# Mutating a minibinder against a gammaproteobacterial sulfurtransferase

The target is a sulfurtransferase from Gammaproteobacteria, possibly just one domain of it.

Target sequence: MIIPASDLITAAKSNCDCLDHVQAKLFFDRNEDTIVIDVREPKEAESSKLKESVNIPRGLLEMKIMDICDKHDAPILVHCKTGGRASLSANTLQIMGYSNVHVIVADYDDLKMTFG

Starting minibinder: GNNGGAEVDQAQDDQFILQMFQIAYEFRKRIFEELEASPDPGDKNSPAYKEYKRKMDEFDKVFDEYLREAKKARTASAFEKIISELAAFAASL

Folding the sequences together gives this model.
Amino acid sequence: MIIPASDLITAAKSNCDCLDHVQAKLFFDRNEDTIVIDVREPKEAESSKLKESVNIPRGLLEMKIMDICDKHDAPILVHCKTGGRASLSANTLQIMGYSNVHVIVADYDDLKMTFG
Amino acid sequence: GNNGGAEVDQAQDDQFILQMFQIAYEFRKRIFEELEASPDPGDKNSPAYKEYKRKMDEFDKVFDEYLREAKKARTASAFEKIISELAAFAASL
């Protein structure tokens, strides 16, 4: 039996604090030094990205995150196009020891329109 | 207003700030949809694209000012005034 991607994503979301695009903007506004990580592929980020975000494609996240954030309790928001890749990424960051990771579950276009 | 004279707690403050972010979302979505309805929405030199950018830049500047004022507000009445003015400004663009 092969586990469907949707089941993995559902499980990942249950282990994370999930925010919609407006809640994510409030969190960013309320928490100094929030790190926003865009785990989409580089071409997605080249076409449009949040000005607040750093693009670290999901496949490189574990190798690059320490360059961006070396504090285990730093507030981190993770987003992708719809939330699936971000949920899986957040679980990996939690496994690595990051204790303050939140997933943005929203369509990127709505997220961009909220963030500006 | 409703209970506009009494000081708001953190949950009420968060509720008002969420409304402001919702206004920003709805405004930016509207002007983007207006651009997409124009004859050549991909042309960044078109009058429609230039107007879209002008509205976006002006809204962002004014929104930042209202957000700073909202962070100083203590009462529901003060928040409601800010939200009403922000919504009216967005509608004017």

All structures and binding effects here are computed, not measured.

1. Q: What does the binder mutation A24I do? A: Predicted binding is far weaker. A24, in the binder's first helix, only grazes target M113, and the mutant has no reliable pose. Isoleucine branches close to the backbone, which may suit this helical site poorly. The starting sequence remains the working design, the best so far and the base for each new mutant.

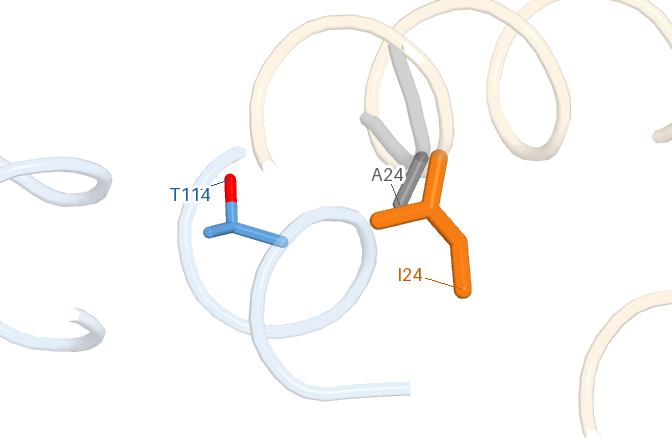
A24I near target T114, overlaid on the earlier pose, with the old side chain gray, the new one orange and target residues blue. These views use one predicted model apiece and draw its polar contacts as dashes; the description keeps to bonds found in a majority of the models.

2. Q: How does Y25I fare? A: It underperforms badly in silico. Binder Y25 rests against target H21, D110, M113 and T114 and hydrogen-bonds to D110. Isoleucine has neither the broad ring nor the hydroxyl, which may be why the model cannot place this mutant with confidence.

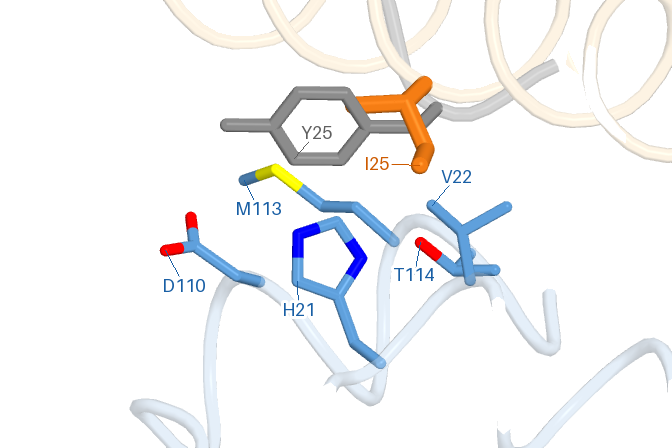
Y25I overlaid on the earlier pose, with target H21, V22, D110, M113 and T114.

3. Q: What about F32Y, further along the helix? A: The mutant is predicted to bind far more weakly. Binder F32 lies against target M113, and with tyrosine the pose becomes uncertain. The added hydroxyl may be unwelcome beside a greasy methionine.

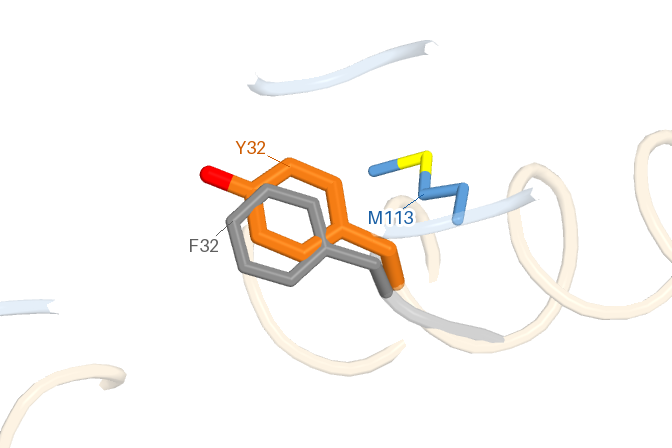
F32Y overlaid on the earlier pose, beside target M113.

4. Q: What happens with L18F? A: Predicted binding drops sharply. Binder L18 nestles against target V22 and L26, whereas the mutant finds no dependable pose. Phenylalanine is also hydrophobic, so its larger, flatter shape is the likely problem.

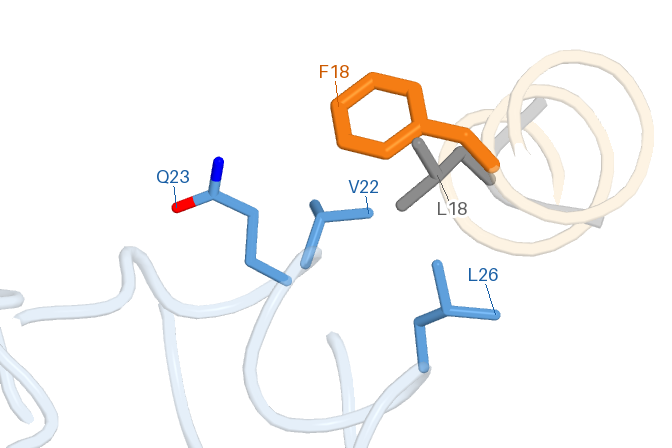
L18F with target V22, Q23 and L26.

5. Q: Does D13E make a difference? A: Yes, predicted binding is stronger, and D13E enters the working design. Both acids form a salt bridge with target R30. Glutamate's extra carbon may ease the reach, and it generally suits a helix better than aspartate.

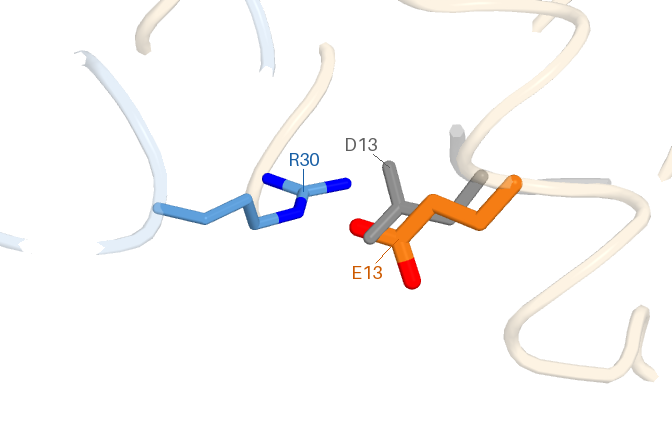
D13E beside target R30.

6. Q: And Q10E, one turn away? A: Predicted binding is about the same, so Q10 stays. The binder's glutamine only brushes target R30, and glutamate makes no lasting contact. This position seems too peripheral for the charge to help.

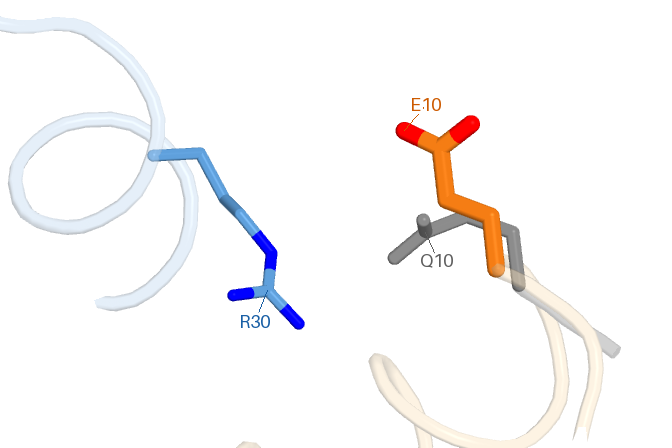
Q10E near target R30.

7. Q: What comes of F21Y? A: It outperforms the working design in silico and is carried forward. Binder F21 lies against target K25, L26 and D29. Tyrosine keeps K25 and L26, picks up V22 and hydrogen-bonds to D29. Its hydroxyl probably gives that acid a better partner than a bare ring does.

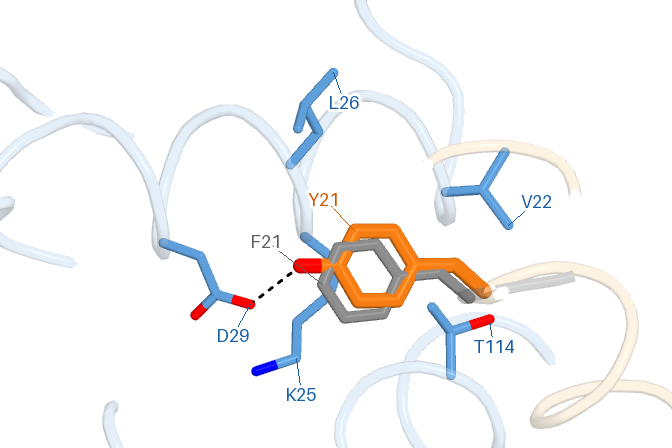
F21Y with target V22, K25, L26, D29 and T114.

8. Q: How does L18W do? A: It is predicted to bind much more weakly. Binder L18 now touches target Q23 as well as V22 and L26, but tryptophan yields no trustworthy pose. As with phenylalanine, a ring appears too bulky here.

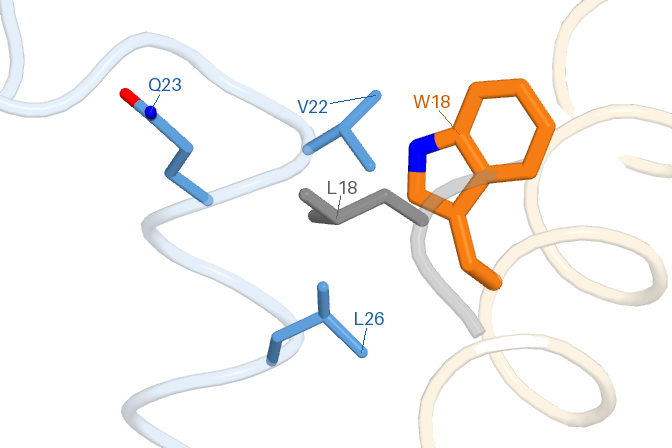
L18W with target V22, Q23 and L26.

9. Q: What is the effect of Y25L? A: Predicted binding is much weaker, and the pose is unresolved. Leucine cannot supply the tyrosine's hydrogen bond to target D110 or its flat face against H21, M113 and T114. Both aliphatic replacements remove ring and hydroxyl together, so we cannot tell which matters more.

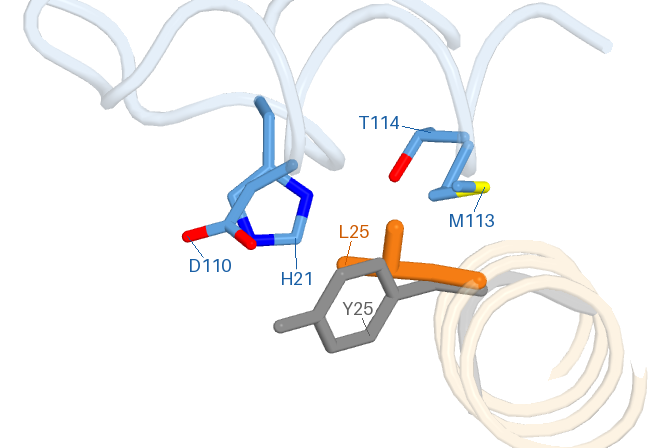
Y25L overlaid on the earlier pose, with target H21, D110, M113 and T114.

10. Q: Where does E13Y lead? A: To weaker predicted binding. The binder's salt bridge to target R30 disappears, and tyrosine finds no stable contact in its place. This position appears to want a negative charge, so E13 stays.

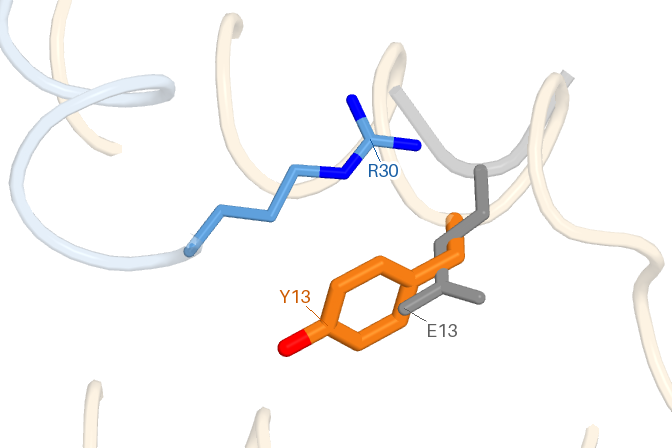
E13Y near target R30.

11. Q: What does R28Y change? A: The mutant falls far behind in silico. Binder R28 hydrogen-bonds to the backbone of target M113 and T114 and leans on M113 and the terminal G116. Arginine is well suited to the exposed carbonyls at a helix's end. Tyrosine probably cannot mimic that, and no convincing pose emerges.

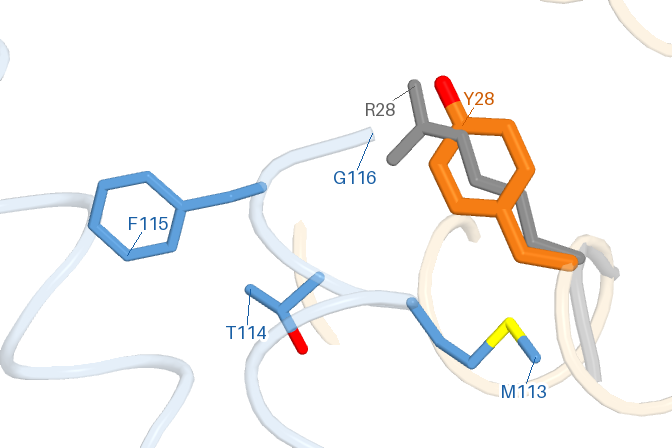
R28Y overlaid on the earlier pose, with target M113, T114, F115 and G116.

12. Q: And R28V? A: This mutant is also predicted to bind far more weakly, with no settled pose. Valine's short side chain cannot donate hydrogen bonds to the target's M113 and T114 backbone. Together, the two substitutions suggest a need for arginine's reach and polar tip.

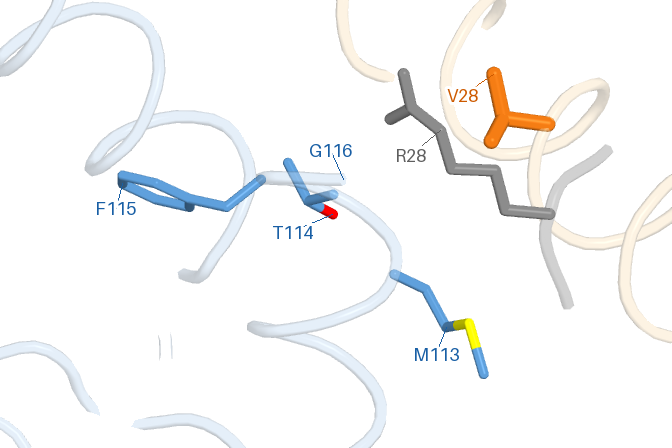
R28V overlaid on the earlier pose, with target M113, T114, F115 and G116.

13. Q: How does L18F behave now that the binder carries E13 and Y21? A: Predicted binding is again far weaker. Leucine's fit against target V22, Q23 and L26 gives way to an uncertain pose, so the changes nearby do not appear to make room for a ring.

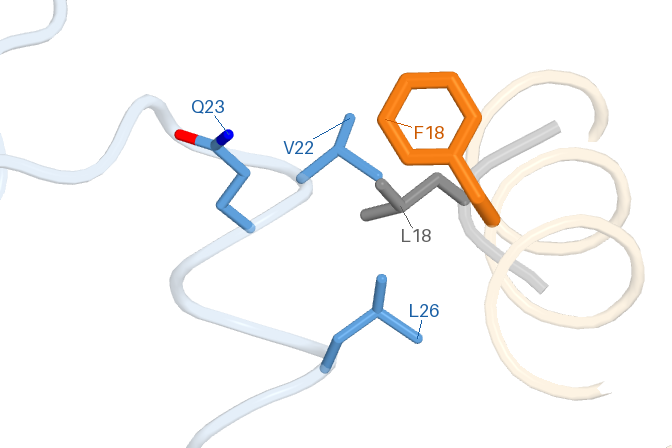
L18F in the updated binder, with target V22, Q23 and L26.

14. Q: What follows from Y21W? A: It underperforms by a wide margin in silico. Tryptophan still touches target V22 and K25 and reaches T114, but gives up L26 and the hydrogen bond to D29. Since phenylalanine also lacks that bond, the larger ring's poor fit probably contributes.

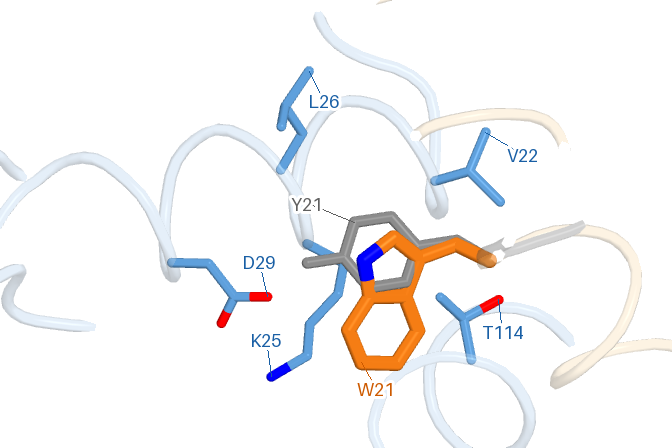
Y21W with target V22, K25, L26, D29 and T114.

15. Q: What about reversing a binder charge with K29D? A: Predicted binding falls steeply. Binder K29 only skims target D110 and M113, yet the mutant cannot be placed reliably. An acid near D110 may be repelled where lysine is attracted.

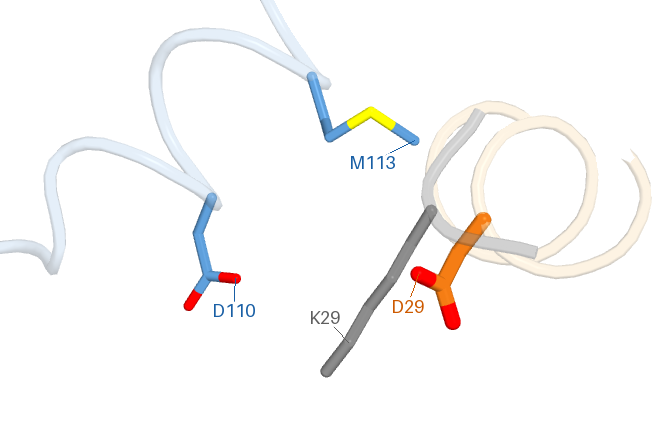
K29D near target D110 and M113.

16. Q: Does A24S matter? A: Yes, it is predicted to bind more weakly. Serine loses alanine's faint touch on target M113, while binder R28 loses its hydrogen bond to the T114 backbone and its contact with G116. Serine favors helices less than alanine and may unsettle R28, a turn away.

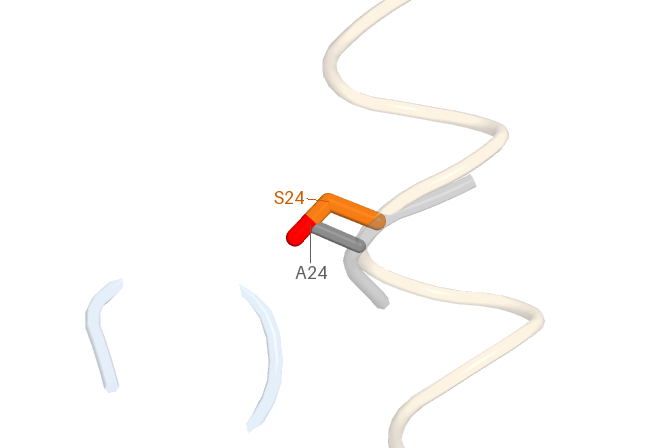
A24S, with no target residue close enough to be drawn.

17. Q: How does A24R compare? A: It is predicted to bind more tightly and joins the working design. The contacts do not explain why: in place of alanine's light touch on target M113, arginine sits near the like-charged target K25, and binder R28 loses G116. One possibility is that alanine and arginine both favor helices more than serine or isoleucine do, though that would not account for arginine's lead.

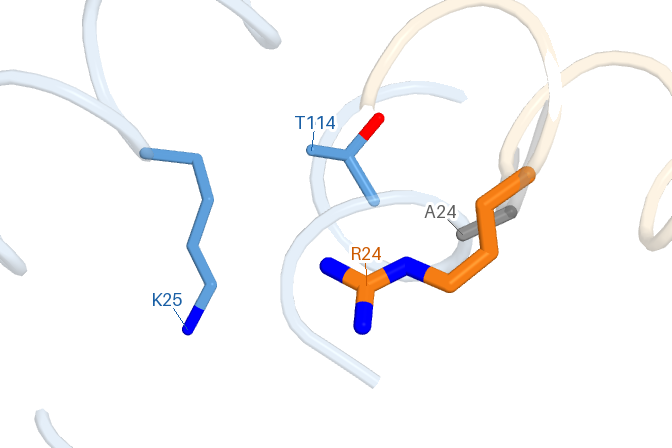
A24R with target K25 and T114.

18. Q: What results from K29I? A: Predicted binding is far weaker, and K29 is retained. Isoleucine settles against target M113, and binder R24 gains a hydrogen bond to the T114 backbone, so new contacts alone are a poor guide. Both K29I and K29D remove a positive charge near target D110, which may be their shared cost.

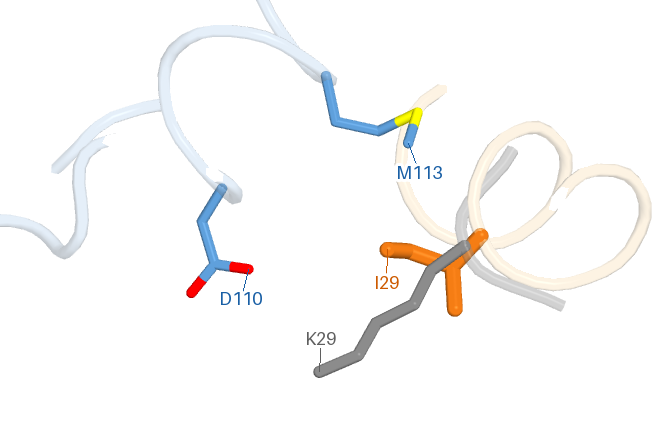
K29I near target D110 and M113.

The best design overall combines D13E, F21Y and A24R. It is predicted to bind far more tightly than the starting minibinder, with a confidently modelled interface.

Final sequence: GNNGGAEVDQAQEDQFILQMYQIRYEFRKRIFEELEASPDPGDKNSPAYKEYKRKMDEFDKVFDEYLREAKKARTASAFEKIISELAAFAASL

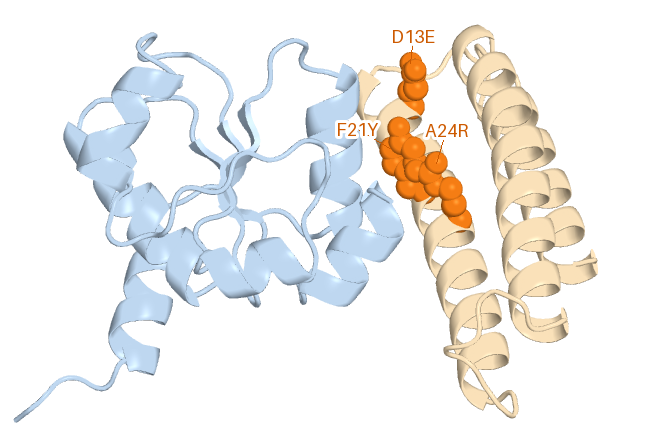
The final complex, with the target pale blue, the binder pale orange and the mutated side chains as orange spheres.

So what does this target want? The predictions favor a binder helix that spans the target's H21 to R30 stretch and its C-terminal end. At one end, acids at binder positions 13 and 14 pair with target R30, with glutamate preferred at 13. Binder D14, I17 and L18 gather around target L26, though D14 and I17 are not varied here. Position 18 favors leucine over large aromatics.

In the middle, the predictions favor tyrosines at binder positions 21 and 25, each combining ring packing with a hydrogen bond to a target acid, D29 and D110 respectively. At the far end, they favor arginine at 28 for the target's M113 and T114 backbone and phenylalanine at 32 against M113. Binder R24 and K29 are also preferred, although their contacts say little about why.

The changes to avoid, by these predictions, are tyrosine at 13 or 32, aromatics at 18, tryptophan at 21, isoleucine or serine at 24, aliphatic side chains at 25, and giving up the basic residues at 28 and 29.